Scientist: The target is ribonuclease VapC, with this sequence: MPVRVVDASALGALVFGEPKAEEMVKALSNGPLVAPALLWFELASICLRKLMSYPKQTDQILKAFRFGTHLSVEMVEVDHSAVIELATEVGLTTYDASYLWLAIHLSAELVTLDRKLRKAAAGFMKKPG

The starting binder is: MSEEDAKELLKELKEVRDSDLSEEEKKRKYAELFKKYAKGSPYYNLYLMASVSISAVDEVIEDLEESLKKAEEERRR

Folding the sequences together gives this model.
């Protein structure tokens, strides 16, 4: 089963039950998951925003995050200098470029719901699907 | 999800967890069980997570056990 890089948009949709959650089950079940450690900082930020937007759902949102911490995602370090060069080349933030760099470095599919990041990945990977 | 469905789901989850099936087959079995018993629940995302990573299934089992224990306490008279 090939390794897949997952970003916060994709994992967050699953964790917090967004409309594309079932699509993410299919995309994320086909092999080991890896990400930069940044993933969990971004998920915590998403969690905080949902708590602020839906204060009557606080217990549900916090439970979702806690369950999400049991997902098997391996944290992999990124080459920060290479990330900066990549971000400059493709016009991404260093946060988005960290996911892209890791996908390129590992020859892994990048699972993301962010359209800008998905387009950037397609330009480097040149793979179907 | 009804209390009866939760009991059936809990029973079947434990059978799959304790089986000799591979991790990939367990994931498929969990996804089938969650679609059968839990789809439409406001907590369905918790079950979906266990179908992606089987390390989360014990959290689902513990959550179901606690919910059933609370339901039994409410009915005890």
């Amino acid at each position: 089963m090939p390794v897949r890089v997952v970003d916060a948009s994709a994992l967050g949709a699953l964790v917090f039950g967004e409309p594309k959650a079932e699509e993410m089950v299919k995309a994320l079940s086909n092999g080991p998951l890896v990400a930069p450690a940044l993933l969990w900082f971004e998920l915590a930020s998403i969690c905080l925003r949902k708590l602020m937007s839906y204060p009557k759902q606080t217990d549900q949102i916090l439970k979702a995050f806690r369950f999400g911490t049991h997902l098997s995602v391996e944290m992999v370090e990124v080459d920060h200098s290479a990330v900066i060069e990549l971000a400059t080349e493709v016009g991404l933030t260093t946060y988005d470029a960290s996911y892209l760099w890791l996908a390129i470095h590992l020859s892994a599919e990048l699972v993301t719901l962010d359209r800008k990041l998905r387009k950037a990945a397609a330009g480097f990977m040149k793979k179907p699907g | 999800m009804s209390e009866e469905d939760a009991k059936e789901l809990l029973k079947e989850l434990k059978e799959v967890r304790d089986s000799d099936l591979s991790e990939e087959e367990k994931k498929r079995k969990y996804a089938e069980l969650f679609k059968k018993y839990a789809k439409g629940s406001p907590y369905y995302n918790l079950y979906l997570m266990a179908s992606v990573s089987i390390s989360a299934v014990d959290e689902v089992i513990e959550d179901l056990e606690e919910s059933l224990k609370k339901a039994e306490e409410e009915r005890r008279r």

Colleague: All the structures, and all the verdicts on binding, are computed rather than measured.

Scientist: The first round makes the replacement Ser53Ile in the binder. Is that a gain, a loss or neutral for binding?

Colleague: Neutral, by prediction. The loop serine lies against target Leu71 and hydrogen-bonds to Ser72. Isoleucine gives up those bonds but touches target Phe67 and His70 as well as Leu71, so nonpolar contact may offset the polar loss. The starting binder remains the parent sequence, the best so far, on which the next round builds.

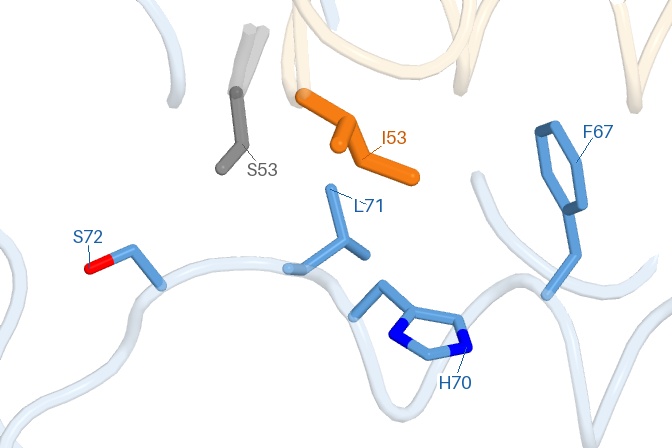
Ser53Ile beside target Phe67, His70, Leu71 and Ser72, with the old side chain gray, the new one orange and target residues blue. Here and below, any dashes link polar atoms that lie close in one sampled model; the description keeps to bonds found in a majority of the models.

Scientist: How does the Leu48Phe variant bind compared with the parent sequence?

Colleague: It is predicted to bind about as well. In helix 3, leucine rests on target Ala21, Glu22 and Val25, and the larger ring also reaches Leu14 and Gly17. Polar contacts elsewhere come and go, with no apparent net benefit. Leucine stays.

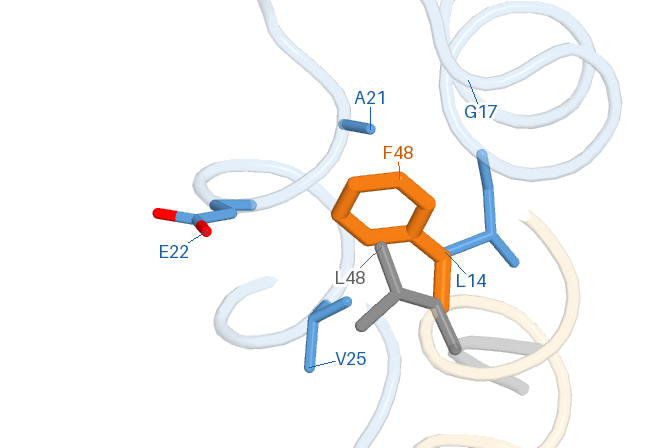
Leu48Phe with target Leu14, Gly17, Ala21, Glu22 and Val25.

Scientist: Is Ala38Gly a gain-of-affinity replacement?

Colleague: Yes, predicted affinity improves, and Gly38 is carried forward. Neither residue at this helix 2 position keeps contact with the target, so the effect is presumably indirect, perhaps through glycine's backbone freedom. Binder Asp63 gains a salt bridge to target Arg66, and binder Tyr43 moves from target Gln60 onto Phe67. Target Glu22 trades its salt bridge with binder Lys39 for a hydrogen bond with Tyr47.

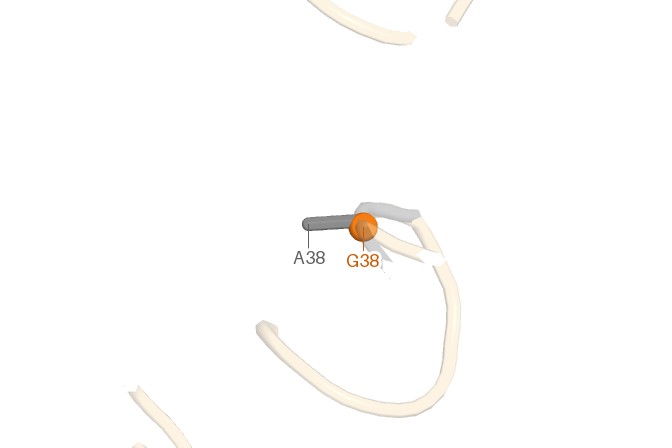
Ala38Gly, with the old binder laid onto the new pose and no target residue near enough to draw.

Scientist: How would you label Ala31Val, Ser41Gly and Ser51Asn together: gain, loss or neutral?

Colleague: A predicted gain, and all three enter the parent sequence. Position 31 in helix 2 has no lasting target contact either way. Both serines only graze the target, whereas the backbone of Gly41, in a loop, hydrogen-bonds to target Gln60. Asn51, in helix 3, rests on target Val25 and bonds through its backbone to Ser29. Binder Tyr44 and Asn45 also gain bonds to the target backbone at Phe16 and Val15. These bonds may seat helix 3 better, but no single replacement can take the credit.

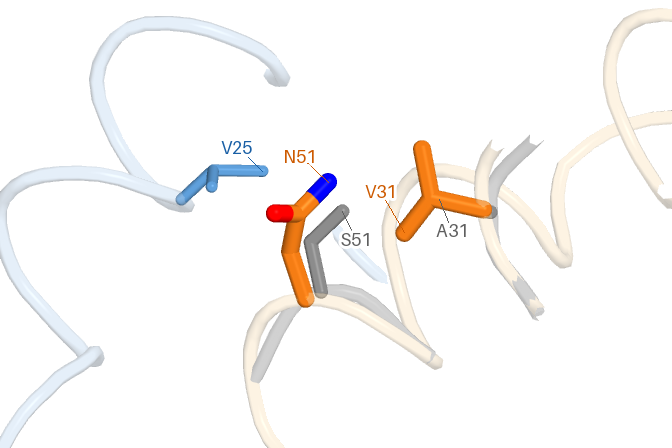
Ser51Asn and Ala31Val, with target Val25.

Scientist: What happens to binding with Asn51Arg, Val60Ile and Asp63Glu?

Colleague: It is predicted to be far weaker, so none is kept. Arg51 forms a salt bridge with target Glu22 but lacks the bond to Ser29. In helix 4, Ile60 touches target Phe67 as valine does. Asp63 pairs with both target Lys63 and Arg66, while glutamate pairs only with Arg66. This round alone cannot apportion the blame.

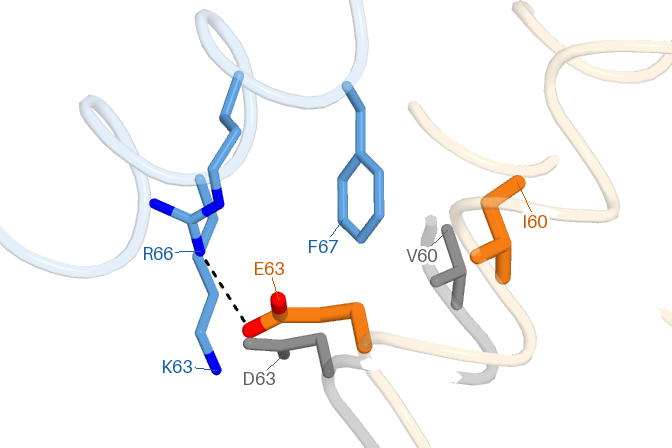
Asp63Glu and Val60Ile near target Lys63, Arg66 and Phe67.

Scientist: Does Asp63Glu on its own raise affinity?

Colleague: No, it sharply reduces computed affinity. This time glutamate keeps the salt bridge to target Lys63 and loses Arg66, and binder Tyr44 and Asn45 lose their bonds to the target backbone. The charge is unchanged, which suggests that one extra methylene misplaces the carboxylate for engaging both basic residues.

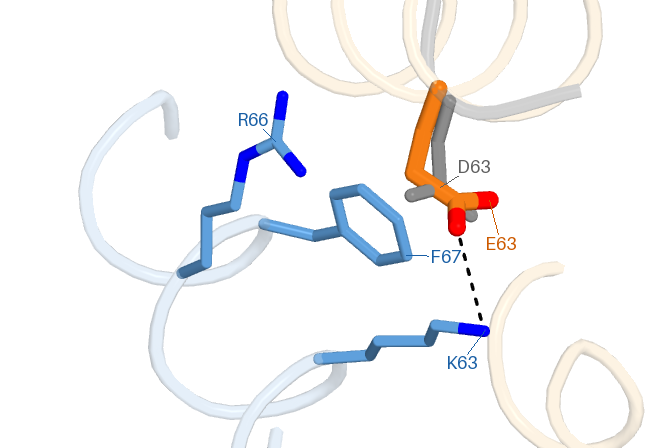
Asp63Glu with target Lys63, Arg66 and Phe67.

Scientist: Gain, loss or neutral for Met49Leu, Val52Ala and Ser53Asp?

Colleague: A large predicted loss. In the parent sequence, helix 3 sets Met49 against target Val15, Phe67 and Leu71, and Val52 against target Leu14 and Leu28. The shorter replacements only skim the surface, position 53 makes little contact either way, and the binder shifts. Poorer filling of this hydrophobic patch is a likely cause, though the three effects are not separated.

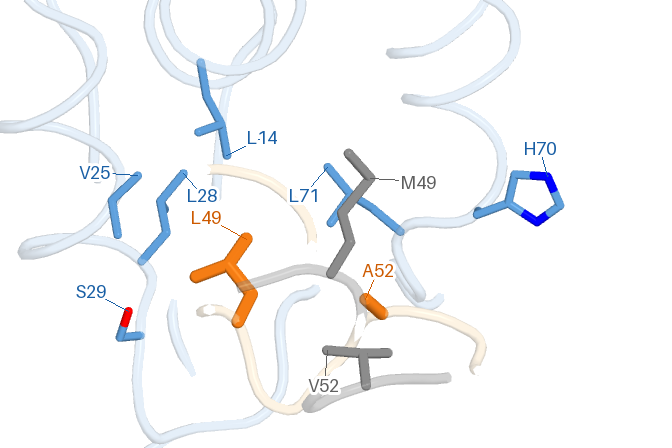
Met49Leu and Val52Ala with target Leu14, Val25, Leu28, Ser29, His70 and Leu71, the old binder laid onto the new pose.

Scientist: How does Asp63His compare with the parent sequence?

Colleague: It is expected to bind much more weakly. Histidine touches and hydrogen-bonds to target Lys63, but both salt bridges and the contact with target Phe67 disappear. A mostly uncharged ring seems a poor substitute for a carboxylate beside two positive side chains.

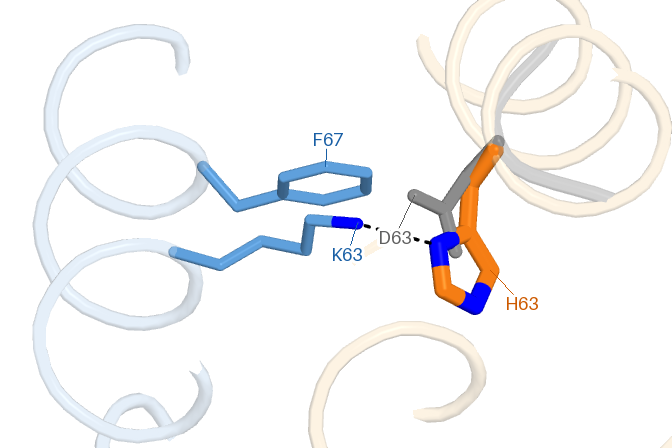
Asp63His with target Lys63 and Phe67, the old binder laid onto the new pose.

Scientist: Do Pro42Ala, Asn45Tyr and Asp63Asn together improve affinity?

Colleague: No, predicted affinity falls steeply. The variant cannot be placed reliably on the target, so its contacts are unknown. In the parent sequence, loop residue Pro42 only brushes the target, Asn45 in helix 3 bonds to the backbone of target Val15, and Asp63 supplies a charge that asparagine lacks. Any of these changes could contribute.

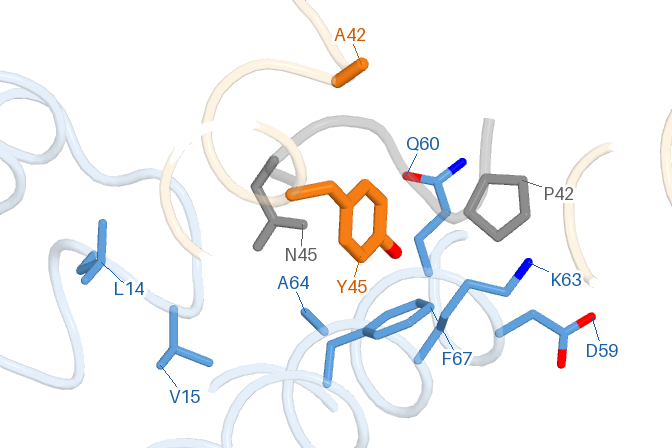
Asn45Tyr and Pro42Ala, with target residues including Val15, Gln60, Lys63 and Phe67.

Scientist: Which label fits Tyr43Leu: gain, loss or neutral?

Colleague: Loss, and a large one in the prediction. The loop tyrosine leans on target Phe67, while leucine finds no stable contact. Nearby, binder Gly41 and Tyr44 lose their hold on target Gln60. The aromatic ring may both reach Phe67 and steady this stretch of the binder.

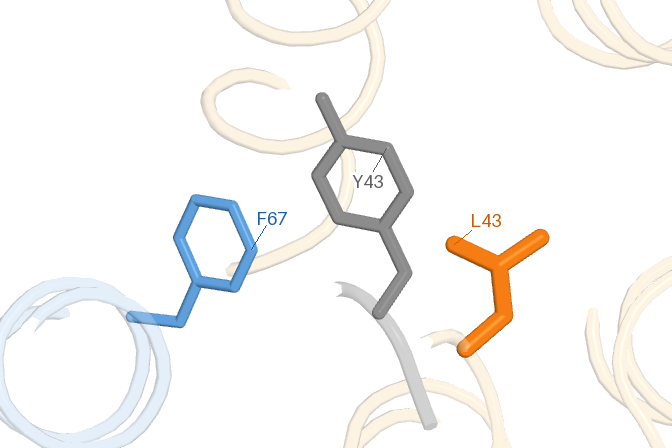
Tyr43Leu with target Phe67.

Scientist: Describe the binding of a variant with Asn45Glu, Met49Ala and Asp63Glu.

Colleague: It is modelled as far weaker, with no trustworthy bound arrangement from which to read contacts. The round removes the amide that bonds to target Val15 and most of methionine's hydrophobic bulk. Since Asp63Glu is very damaging alone, the cost of the other two remains uncertain.

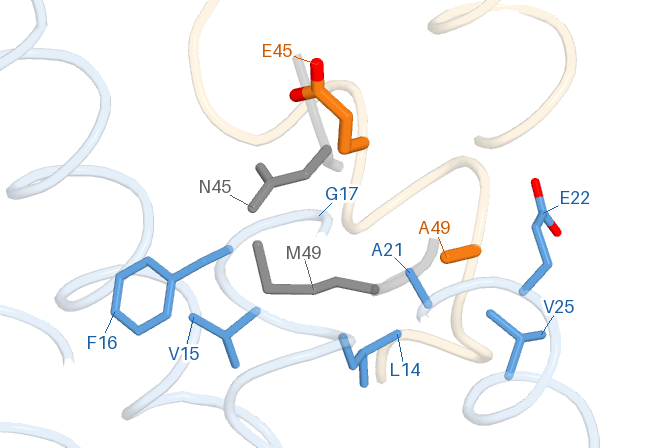
Met49Ala and Asn45Glu, the variant laid onto the earlier design's pose, with target residues including Leu14, Val15, Phe16 and Glu22.

Scientist: Is Asp63Tyr a gain-of-affinity replacement?

Colleague: No, it greatly reduces predicted affinity. No dependable pose emerges, so I can only infer that a bulky, neutral ring cannot stand in for aspartate's pairing with target Lys63 and Arg66. The parent sequence is still the one from round four.

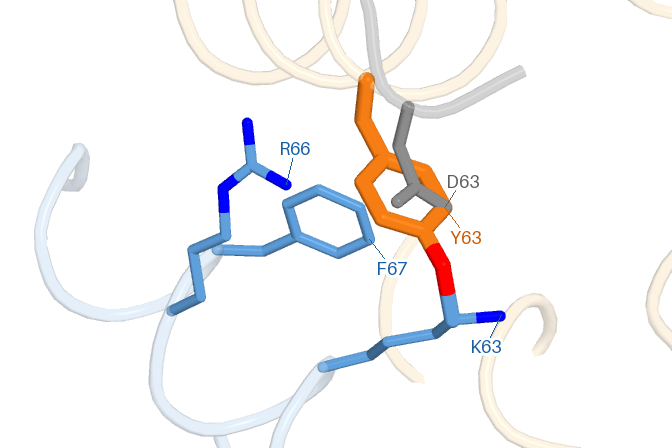
Asp63Tyr with target Lys63, Arg66 and Phe67.

Scientist: Is Ala56Phe a gain, a loss or neutral?

Colleague: A computed gain, and Phe56 joins the parent sequence. Alanine in helix 4 touches target Phe67, and phenylalanine extends that contact to His70. Binder Met49 also regains target Leu14, although Gly41 loses its bond to target Gln60 and Leu48 leaves target Ala21. The new ring plausibly helps by covering more of the target's aromatic surface.

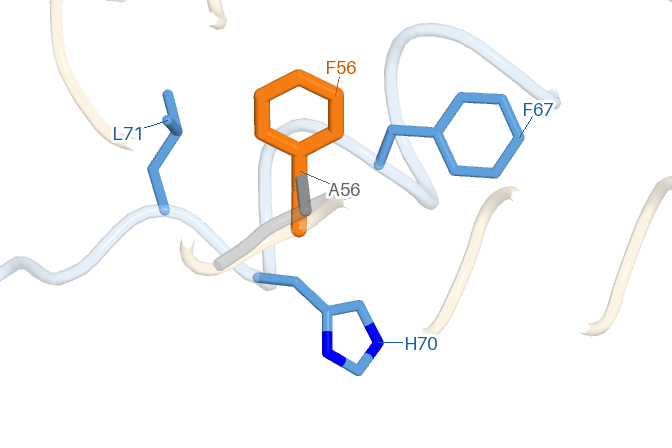
Ala56Phe with target Phe67, His70 and Leu71.

Scientist: How does binding change with Leu46Met, Ser55Lys and Asp63Tyr?

Colleague: It is predicted to weaken greatly, and the pose is too uncertain to describe. In the parent sequence, Leu46 in helix 3 lies on target Phe67, and loop residue Ser55 bonds to the target backbone at His70 and Ser72. Asp63Tyr could explain the result by itself, so this says little about the other two.

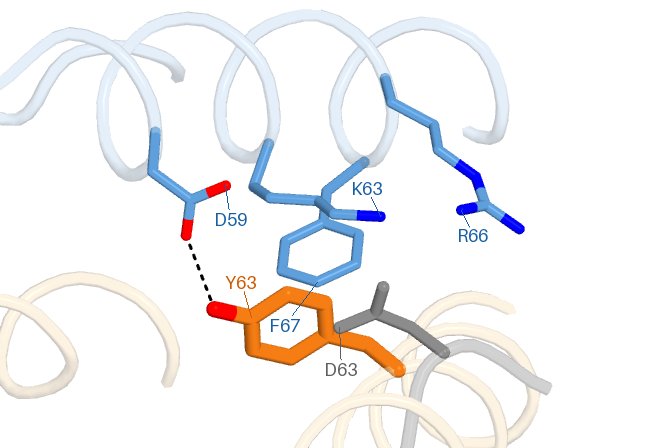
Asp63Tyr with target Asp59, Lys63, Arg66 and Phe67.

Scientist: Does Glu66Val increase affinity?

Colleague: No, predicted affinity is essentially unchanged. This helix 4 glutamate only grazes target Arg66, and valine makes no lasting contact. Being near an opposite charge apparently counts for little without a steady pairing. The parent sequence keeps Glu66.

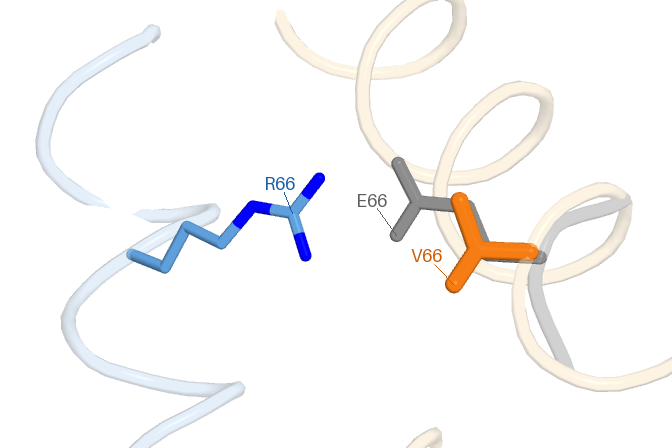
Glu66Val with target Arg66.

Scientist: Would you call Val52Phe a gain, a loss or neutral?

Colleague: A predicted loss. The ring keeps valine's contacts with target Leu14 and Leu28 and adds Ser29, Leu33 and Leu71. However, binder Tyr44 and Asn45 lose their bonds to the target backbone. Extra bulk at one end of helix 3 may unseat the other, so touching more residues need not help.

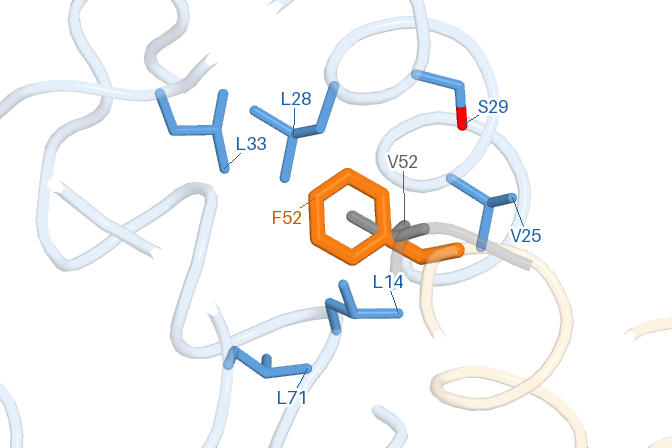
Val52Phe with target Leu14, Val25, Leu28, Ser29, Leu33 and Leu71.

Scientist: And how does Val52Tyr bind relative to the parent sequence?

Colleague: More weakly, by prediction. Tyrosine reaches the same target residues as phenylalanine, and the same bonds from binder Tyr44 and Asn45 vanish. That points to the ring's size more than its hydroxyl. Valine stays.

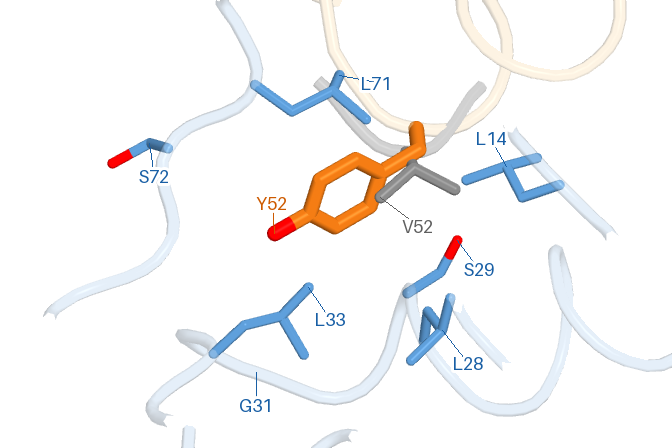
Val52Tyr with target residues including Leu14, Leu28, Ser29, Leu33 and Leu71.

Scientist: Is there an affinity gain from Tyr43Leu, Ser55Arg and Glu59Phe together?

Colleague: No, modelled affinity drops. Leu43 again misses target Phe67. Arg55 bonds to target Ser72 but lacks serine's bond to the His70 backbone. In helix 4, Phe59 still touches target Phe67 and His70, without glutamate's salt bridge to Arg66 or hydrogen bond to His70. Those polar losses may matter, but Tyr43Leu already hurts alone.

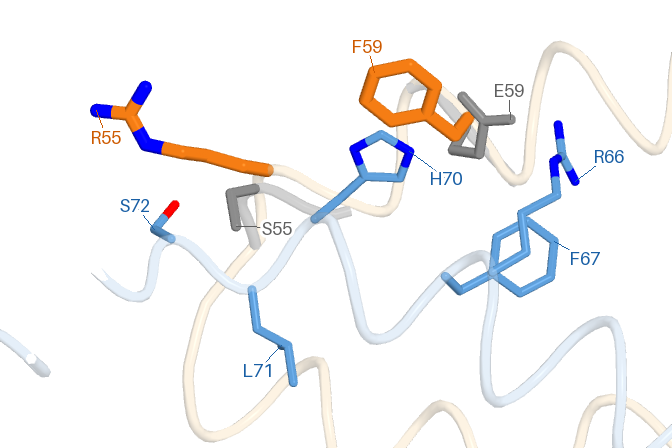
Glu59Phe and Ser55Arg with target Arg66, Phe67, His70, Leu71 and Ser72.

Scientist: Gain, loss or neutral for Leu48Val?

Colleague: A large computed loss. Leucine spans target Glu22 and Val25, while valine reaches only Val25. Binder Tyr44 and Asn51 also lose hydrogen bonds, and Val52 leaves target Leu14. Since phenylalanine is tolerated here in an earlier parent sequence, the position seems to need reach. Valine's lower helix propensity may contribute too.

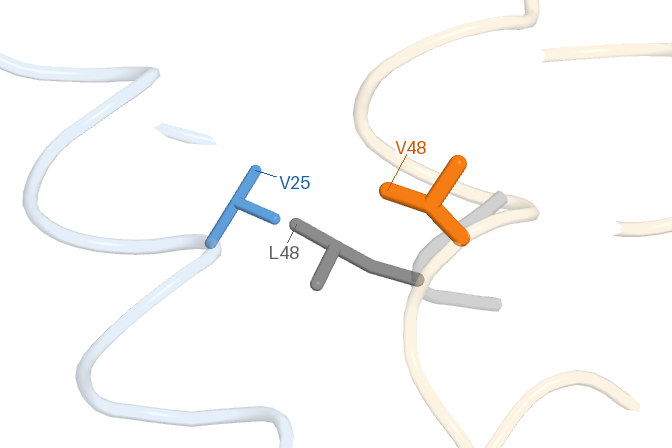
Leu48Val with target Val25, the old binder laid onto the new pose.

Scientist: Which design comes out best overall?

Colleague: The one carrying Ala31Val, Ala38Gly, Ser41Gly, Ser51Asn and Ala56Phe. It is predicted to bind far better than the starting binder, with a confidently modelled interface. Its sequence is: MSEEDAKELLKELKEVRDSDLSEEEKKRKYVELFKKYGKGGPYYNLYLMANVSISFVDEVIEDLEESLKKAEEERRR

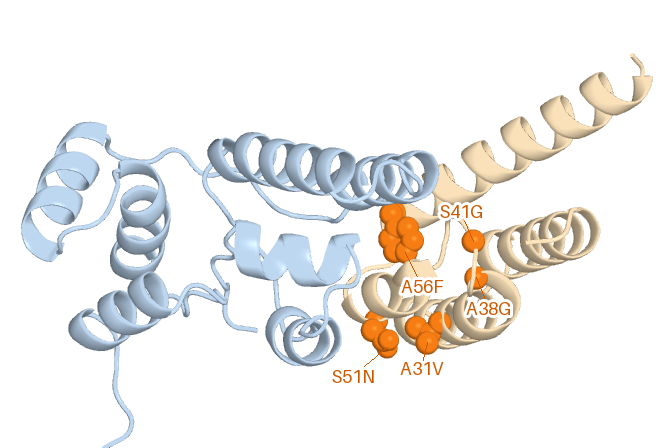
The final complex, with the target pale blue, the binder pale orange and side chains that differ from the start as orange spheres.

Scientist: So what does this target want from a binder?

Colleague: The predictions favor hydrophobic cover for target Phe67, supplied by binder Tyr43, Leu46, Met49, Phe56 and Val60, with aromatic rings preferred at 43 and 56. Along the target's Leu14, Val25 and Leu28, they favor a fitted helix 3, with leucine or phenylalanine at 48 and compact valine at 52. Methionine at 49 looks useful, though it only ever changes alongside other residues.

Around that core, they favor well-placed polar groups, above all binder Asp63 bridging target Lys63 and Arg66. Binder Glu59 also pairs with target Arg66, while binder Tyr44, Asn45 and Ser55 bond to the target backbone, although their individual worth is not isolated. Away from the interface, glycine is preferred to alanine at 38. The predictions argue against lengthening or neutralizing Asp63, swapping Tyr43 for leucine, shortening Leu48, or putting an aromatic ring at 52.